# Nanobody design against a chelicerate NAD(P)-binding protein

The target was an NAD(P)-binding domain-containing protein from Chelicerata, possibly a single domain of it.

Target sequence: MSSIKKIVIFGATGNTGLATVAKAIAQGFEVTAFVRDQTKLPDDLKVASVVVGDVTNADDVDKAVQGQDAVVVVLGTRTNLGPTTVMSDGTRNIVESMKKHGIKRISVCLSAFLFWKPDAIPPPVINVHEDHLRMETIIKESGLDWVILCPPHIDNADGKGEYKLVKEQGAGPKISKHDLGDALLKVLNTDEWLHTRVGMGY

Starting nanobody, numbered sequentially along the chain: EVQLVESGGGLVQPGGSLRLSCVGSGRTSSVTYWGWYRQAPGQEPEFLARIDSKGNIGYADSVKGRFTISRDLAKSTVYLQMDYLKPEDTAVYYCNAFDVGEKQDAWGQGTQVTVSS

This is the structural model for those sequences.
């Protein structure tokens, strides 16, 4: 098992992204944070590198991916719930750059809604869900060593340090952003979850 | 954040009725949609009913005509009136609300409904 040390986190300034960056630093990863706006990255987070760019710009993504051991994707929608391809377009750029540089390990945060029947998807999030479905297809067809994390409701509570991980089904009604961040990193250092969608929760 | 608390569950005989309540607290003014779901053991949640900020209502086919969603915006409360209950309605019932500020649903802890003769 090769050691994962250098990682890039896409979506680093989102709520889950910041928690993931904090967990990665605490666990000794050499973190590159990919951000659109560096001022949203707290100064007290001691990342090894910051790349300022747009995930939909292939050259920006390529600068951030080159030289990394693994990629963590925690993308959100920018400011709206309307139709969007931002996350899937960004994911395509990430996958293409990983292939170009021979980087295989990736963990991606999507949603437990991937396990739900289509008619149960809440209407306000249907466009995000559709973009997640596009991301899932891109990742599954990439040929990479991927893991897709499918969290339930994400809350702001302190992490519990214990949570369930289950292949291909839901595992509880909620998870803290801190435990989700831990899970996104934990799956990088084992082959146990490769090529699965992973449900989680308490 | 929005916090939700369900109540009104219990044991009822087949053919009976129950009224569930879901009381929201916190930043309820940013809620644009409310819904009811249920989950039986070993299954993923099943959609039952929803009502949006414009008052548009939708029901799952399995409960249409038996369940009625309503709301009292002044009390930040959503109700589910359940009539002609059947044993297959036995489940934990959850309400949810979509908070545009958090861009995700808030969920309650659930209330147990048991329909048994």
């Amino acid at each position: 098992m090769s050691s994962i040390k250098k990682i890039v986190i896409f979506g680093a300034t989102g709520n889950t992204g910041l928690a993931t960056v904090a967990k990665a630093i605490a666990q000794g990863f050499e973190v590159t944070a990919f951000v659109r706006d560096q001022t949203k990255l707290p100064d007290d987070l001691k990342v090894a590198s910051v790349v300022v760019g747009d995930v939909t710009n292939a050259d920006d993504v390529d600068k951030a991916v080159q030289g990394q051991d693994a990629v963590v994707v925690v993308l959100g929608t920018r400011t709206n719930l309307g139709p969007t391809t931002v996350m899937s377009d960004g994911t395509r750029n990430i996958v293409e750059s990983m292939k170009k540089h021979g980087i295989k390990r990736i963990s991606v945060c999507l949603s437990a809604f991937l396990f739900w029947k289509p008619d149960a998807i809440p209407p306000p999030v249907i466009n995000v869900h559709e973009d997640h479905l596009r991301m899932e297809t891109i990742i599954k067809e990439s040929g990479l060593d991927w893991v897709i994390l499918c969290p339930p409701h994400i809350d702001n509570a302190d992490g519990k340090g214990e949570y369930k991980l289950v292949k291909e089904q839901g595992a509880g009604p909620k998870i803290s952003k801190h435990d989700l961040g831990d899970a996104l990193l934990k799956v990088l250092n084992t082959d146990e979850w490769l090529h699965t969608r992973v449900g989680m929760g308490y | 954040e929005v916090q939700l608390v369900e109540s009104g569950g219990g044991l009822v005989q087949p053919g009976g009725s129950l009224r569930l309540s879901c009381v929201g607290s916190g930043r309820t003014s940013s809620v644009t949609y409310w819904g009811w779901y249920r989950q039986a053991p070993g299954q993923e949640p099943e959609f039952l009913a929803r009502i949006d900020s414009k008052g548009n209502i939708g029901y799952a086919d399995s409960v249409k005509g038996r369940f009625t969603i309503s709301r009292d915006l002044a009390k930040s409360t959503v109700y589910l009136q359940m009539d002609y209950l059947k044993p297959e309605d036995t489940a934990v019932y959850y309400c949810n609300a979509f908070d545009v500020g958090e861009k995700q649903d808030a969920w309650g802890q659930g209330t147990q409904v048991t329909v048994s003769s």

All structures and binding effects described here were computational predictions, not measurements.

## Design 1: Asp105Leu

Predicted binding with Asp105Leu improved greatly. In the binder's CDR3, Asp105 had touched target Pro122 and made a backbone hydrogen bond to target His153. Leucine instead met target Phe113, Pro122 and Val125, while binder Gln104 lost its contacts with target His153 and Ile154. Covering a hydrophobic patch with a nonpolar side chain probably outweighed those losses. This design became the incumbent, the best so far.

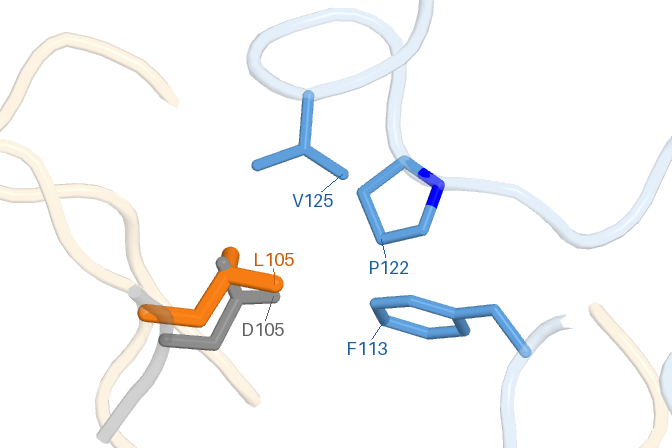
Asp105Leu beside target Phe113, Pro122 and Val125, with the old side chain gray, the new one orange and target residues blue. Dashes in these pictures mark polar contacts in a single prediction; a bond that most other predictions lack is treated as absent in the text.

## Design 2: Val31Ile + Tyr33Leu

With Val31Ile + Tyr33Leu applied in CDR1, predicted binding was enhanced. Neither residue at position 31 touched the target steadily. Leu33 kept tyrosine's contacts with target Pro123 and Pro124 but not Pro122. Binder Tyr37 also lost its packing and hydrogen bond with target Ala120, and binder Phe98 lost target Val125. These losses did not explain the gain, and neither change could be credited alone. Both entered the incumbent.

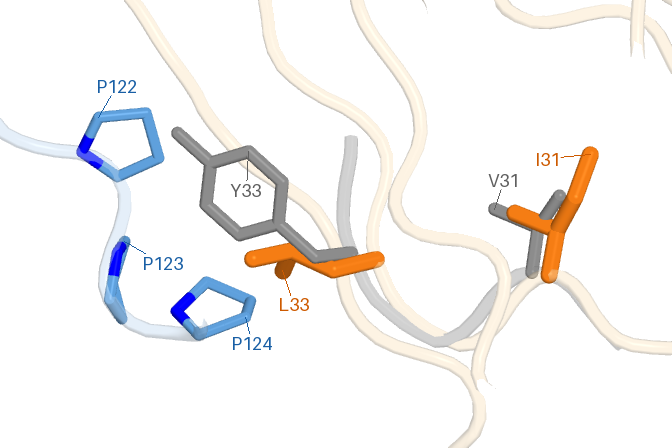
Val31Ile + Tyr33Leu, shown with target Pro122, Pro123 and Pro124.

## Design 3: Leu33Arg + Phe98Ser

The bottom line on Leu33Arg + Phe98Ser was much poorer predicted binding. Leu33 had rested on target Pro123 and Pro124, and Phe98 of CDR3 on target Leu81 and Pro124. The variant had no reliable placement on the target. Adding a charge and removing an aromatic ring could each have spoiled this nonpolar contact. The incumbent stayed.

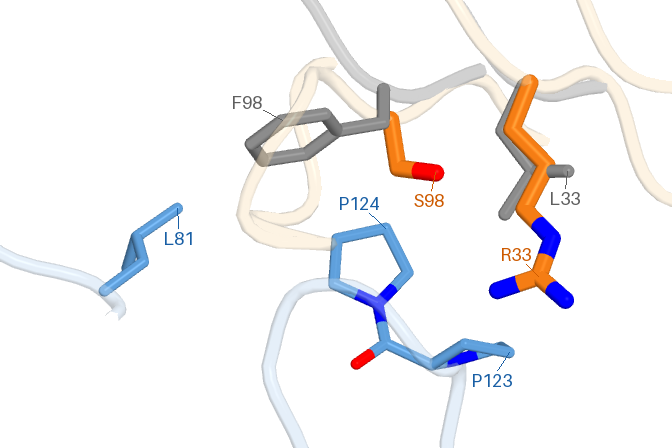
Leu33Arg + Phe98Ser laid onto the incumbent's pose, with target Leu81, Pro123 and Pro124.

## Design 4: Leu33Lys + Phe98Tyr

For the Leu33Lys + Phe98Tyr variant, the computed strength of binding shrank sharply. No trustworthy complex emerged, although position 98 remained aromatic. A charge beside the target's prolines and a hydroxyl near its Leu81 were both plausible liabilities. Neither change was kept.

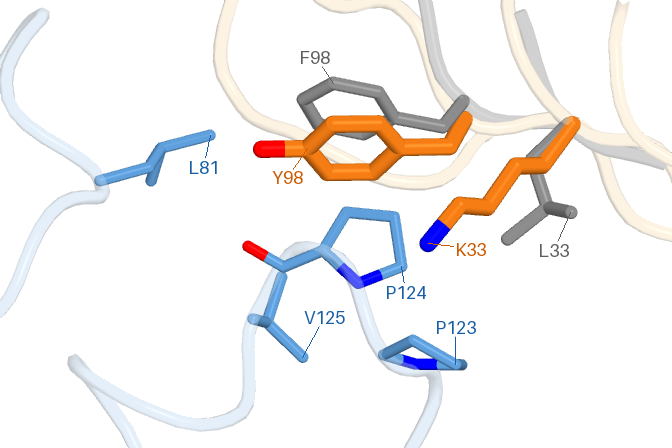
Leu33Lys + Phe98Tyr laid onto the incumbent's pose, with target Leu81, Pro123, Pro124 and Val125.

## Design 5: Leu105His

The short version for Leu105His was a prediction of far worse binding. In the incumbent, Leu105 lay against target Pro122 and Val125; with histidine, the binder's placement became uncertain. A polar, flat ring presumably suited those loop residues less than a branched hydrocarbon did. Leucine stayed.

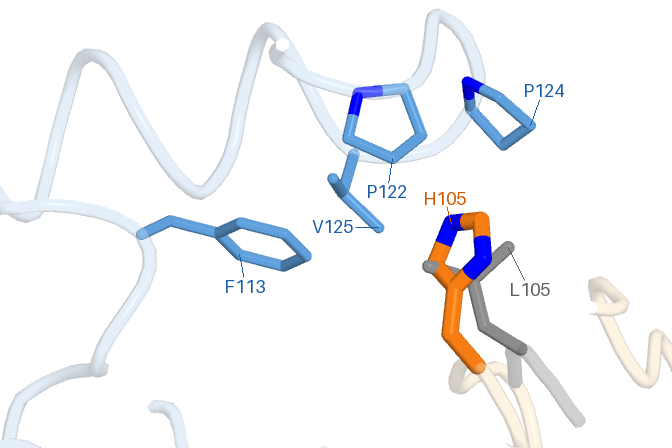
Leu105His beside target Phe113, Pro122, Pro124 and Val125.

## Design 6: Asn96Phe

Modelled binding with Asn96Phe worsened greatly. Asn96 in CDR3 had only grazed target Pro122, whereas phenylalanine packed against it. Binder Phe98 regained target Val125, and Leu105 gained target Phe113 and a backbone hydrogen bond to target His153, although binder Trp107 lost His153. The added contacts left the decline unexplained, a reminder that more contact need not make a better design. Asparagine was retained.

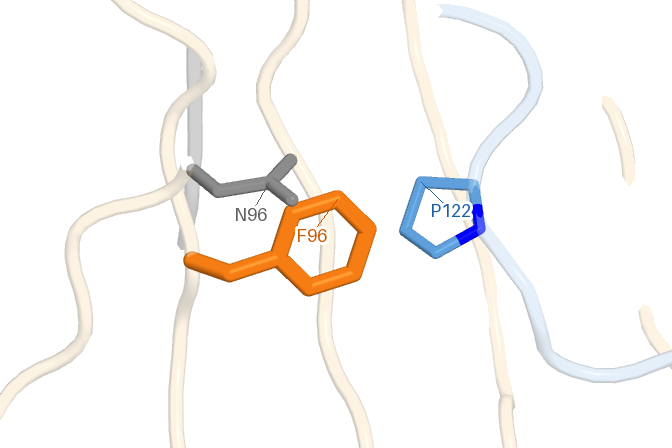
Asn96Phe beside target Pro122.

## Design 7: Arg50Lys + Leu105Arg

With Arg50Lys + Leu105Arg applied, expected binding was severely reduced. Arg50 in CDR2 had leaned on target Pro123, and Leu105 on target Pro122 and Val125, but the variant could not be positioned with confidence. Lysine kept the charge without arginine's flat guanidinium group, while Arg105 brought charge to a hydrophobic patch. Either might have been responsible, and both were dropped.

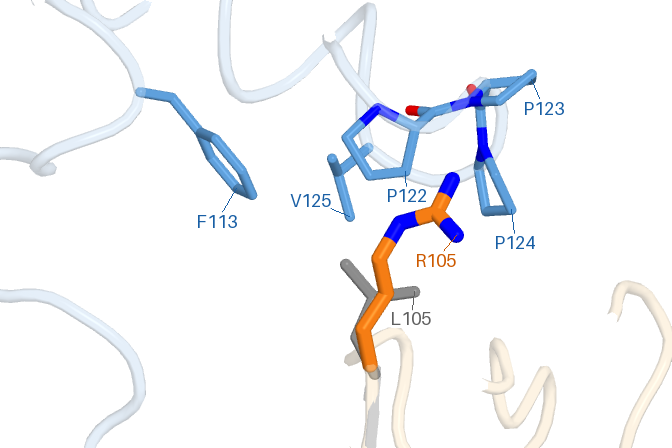
Leu105Arg laid onto the incumbent's pose, with target Phe113, Pro122, Pro123, Pro124 and Val125.

## Design 8: Lys103Pro

The bottom line on Lys103Pro was poorer predicted binding. Proline kept this CDR3 position's contacts with target Thr79 and Leu81 and added target Arg78. Binder Tyr37 recovered its packing and hydrogen bond with target Ala120, while Trp107 lost target His153. The contacts offered no clear explanation, though proline may have constrained the loop unfavorably. Lysine stayed.

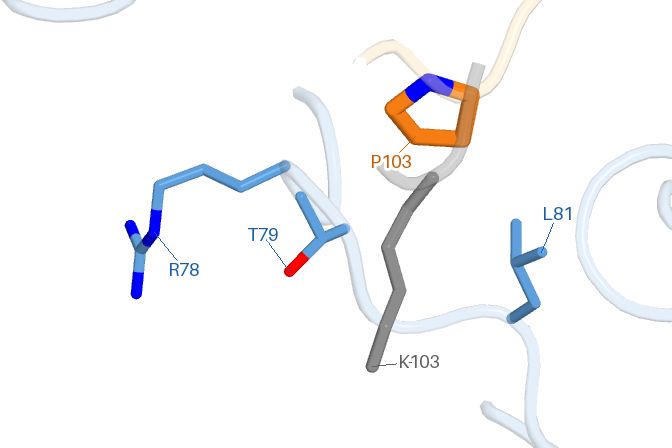
Lys103Pro beside target Arg78, Thr79 and Leu81.

## Design 9: Arg50Thr

For the Arg50Thr variant, the modelled strength of binding fell steeply. No dependable complex was found, so replacing Arg50 alone was enough to unsettle the prediction. Threonine lacks the reach, charge and flat end group of the arginine that had met target Pro123, and any of these might have mattered. The incumbent stood.

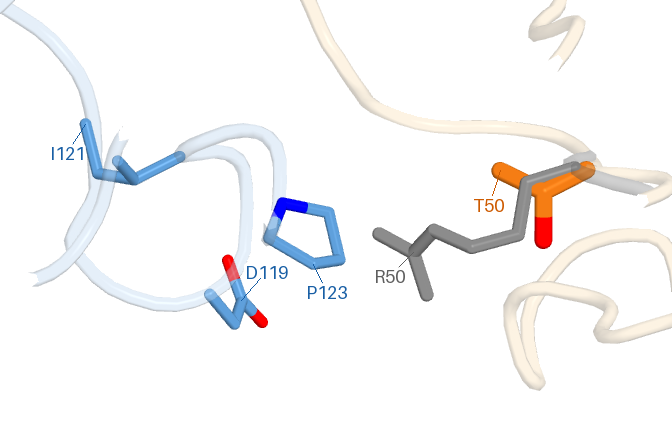
Arg50Thr beside target Asp119, Ile121 and Pro123.

## Design 10: Arg50Glu + Lys103Trp

The short version for Arg50Glu + Lys103Trp was much worse expected binding, with no credible bound arrangement. Glutamate reversed the charge near target Pro123, and tryptophan put a bulky ring where lysine had met target Thr79 and Leu81. Losing Arg50 might have sufficed, so tryptophan could not be judged separately. Neither was adopted.

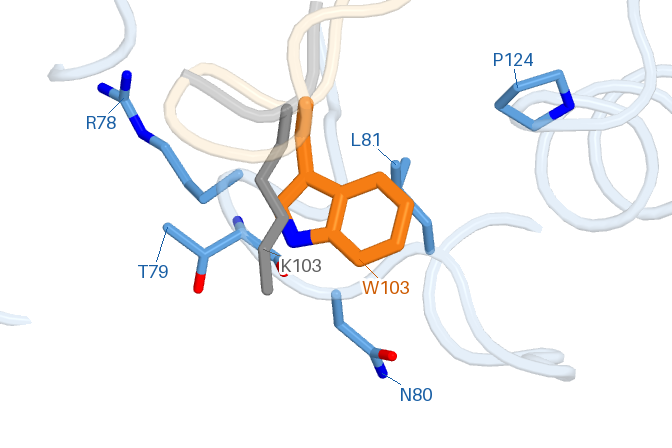
Lys103Trp laid onto the incumbent's pose, with target Arg78, Thr79, Asn80, Leu81 and Pro124.

## Design 11: Phe98Tyr

Predicted binding with Phe98Tyr worsened. Tyrosine still touched target Leu81 and Pro124, but binder Lys103 lost target Thr79. The hydroxyl perhaps fitted poorly in these nonpolar surroundings. The decline was milder than in Design 4, suggesting that Lys33 had added to the damage there. Phenylalanine stayed.

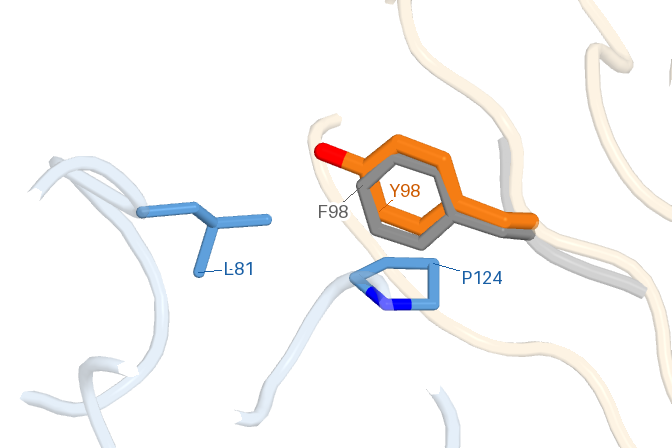
Phe98Tyr beside target Leu81 and Pro124.

## Design 12: Leu105Gly

With Leu105Gly applied, computed binding was greatly reduced, and the binder had no well-defined placement. Glycine removed the side chain that had covered target Pro122 and Val125 and may also have loosened CDR3. Avoiding charge was apparently not enough here without nonpolar bulk. The incumbent was unchanged.

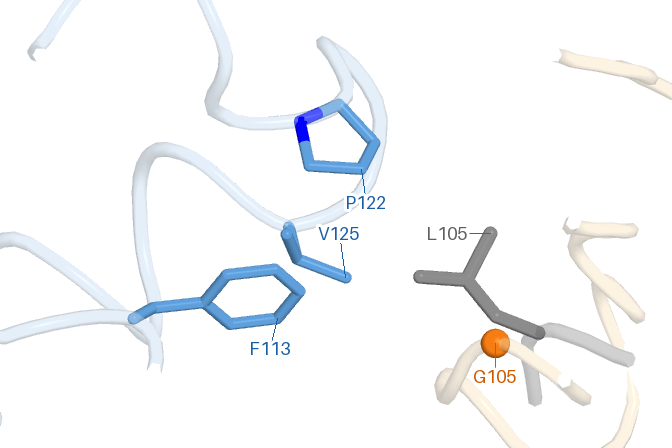
Leu105Gly beside target Phe113, Pro122 and Val125.

## Design 13: Asn96Phe + Phe98Leu

The bottom line on Asn96Phe + Phe98Leu was far poorer modelled binding, without a reliable complex. Phe96 again added bulk near target Pro122, while Leu98 replaced the ring that had met target Leu81 and Pro124. Asn96Phe had already done badly alone, so leucine's own effect remained uncertain. Both changes were discarded.

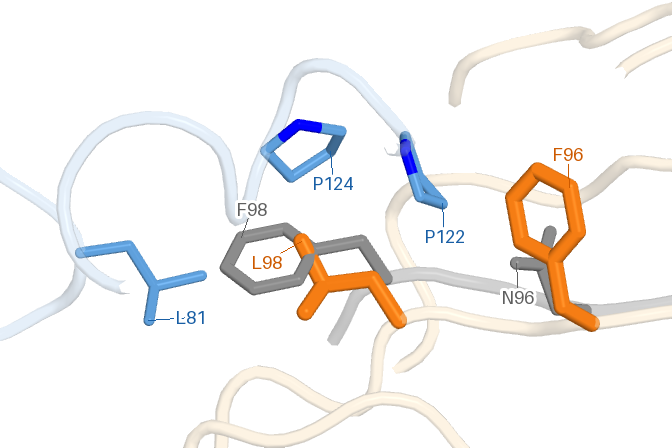
Asn96Phe + Phe98Leu, shown with target Leu81, Pro122 and Pro124.

## Design 14: Val100Asp

For the Val100Asp variant, the predicted strength of binding grew. Neither valine nor aspartate at this CDR3 position touched the target steadily, so contacts did not account for the gain. Aspartate may have better suited an exposed position or favored a useful loop shape. This design became the incumbent.

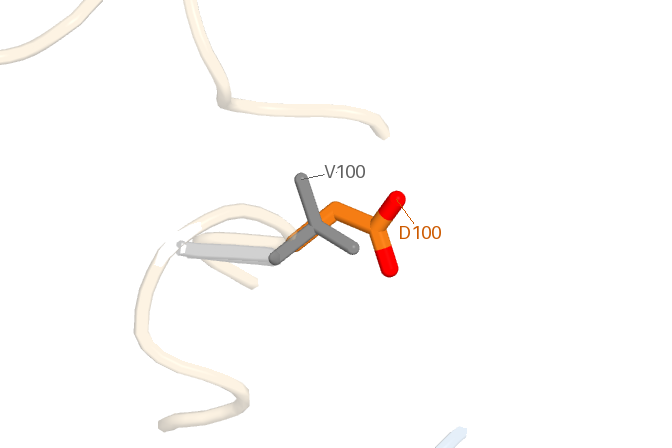
Val100Asp, with no target residue close enough to be drawn.

## Design 15: Arg50Met + Lys103Asn

The short version for Arg50Met + Lys103Asn was far worse computed binding, and the binder's position was unresolved. Methionine offered length without charge near target Pro123, and asparagine shortened the side chain that had reached target Thr79 and Leu81. The effects were inseparable, though the result again fitted a need for arginine at position 50. The incumbent stayed.

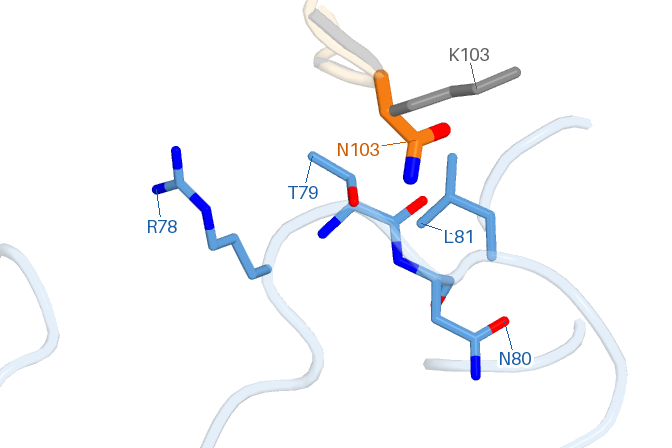
Lys103Asn laid onto the incumbent's pose, with target Arg78, Thr79, Asn80 and Leu81.

## Design 16: Leu105Asp

Expected binding with Leu105Asp worsened greatly. Restoring the original aspartate replaced leucine's contact with target Pro122 and Val125 with a charged group, and no convincing complex remained. The starting nanobody had found a pose with Asp105, so the intervening changes may have increased its reliance on leucine. The reversion was rejected.

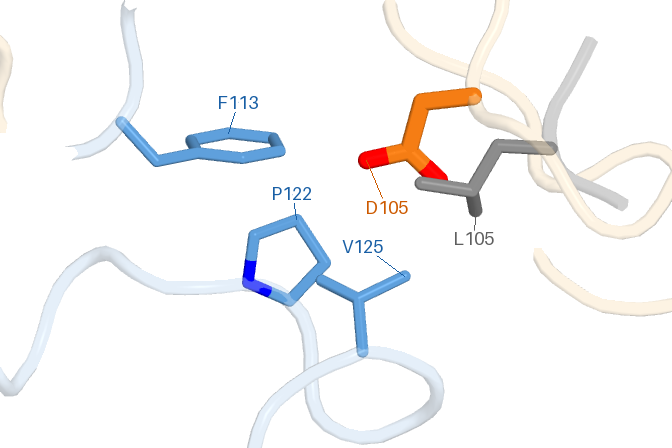
Leu105Asp beside target Phe113, Pro122 and Val125.

## The resulting nanobody

The best overall was Design 14, carrying Val31Ile + Tyr33Leu + Val100Asp + Asp105Leu. Its interface was confidently modelled, and its predicted binding was far better than that of the start.

Final sequence: EVQLVESGGGLVQPGGSLRLSCVGSGRTSSITLWGWYRQAPGQEPEFLARIDSKGNIGYADSVKGRFTISRDLAKSTVYLQMDYLKPEDTAVYYCNAFDDGEKQLAWGQGTQVTVSS

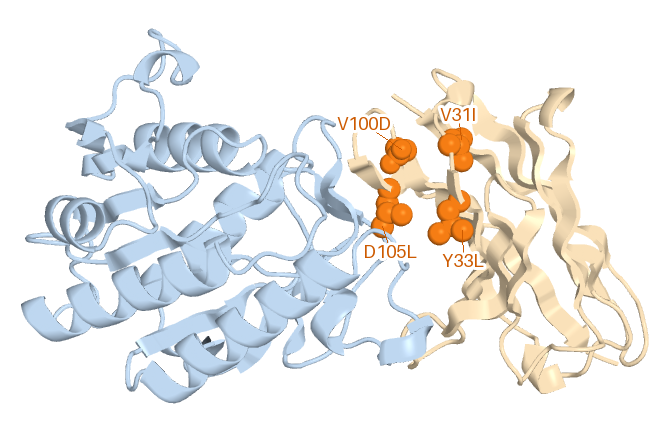
The whole final complex, with the target pale blue, the binder pale orange and side chains differing from the start as orange spheres.

## What the target wanted from a binder

The predictions favored nonpolar cover for the target loop from Pro122 to Val125. Binder Leu105 was the clearest case, outperforming aspartate, histidine and glycine. Leu33 lay against target Pro123 and Pro124, though it was only ever changed alongside another position. Phe98 bridged target Leu81 and Pro124, where even an added hydroxyl was unfavorable.

The predictions also favored keeping Arg50 against target Pro123, since every design lacking it fared far worse. Lys103 beside target Thr79 and Leu81 was preferred to proline, the small Asn96 to phenylalanine, and Asp100 to valine away from the interface.

Unchanged framework residues completed the modelled interface. Binder Tyr37, Pro45 and Trp107 met target Trp116, with Trp107 also reaching target His153. Binder Phe47 touched target Ala120, and binder Tyr94 touched target Pro173. Binder Glu44 lay against target Phe115 and hydrogen-bonded to the backbone of target Gly170.

The predictions argued against polarity or lost bulk at position 105, a large ring at 96, replacement of Arg50 or Phe98 and, less directly, positive charge at 33.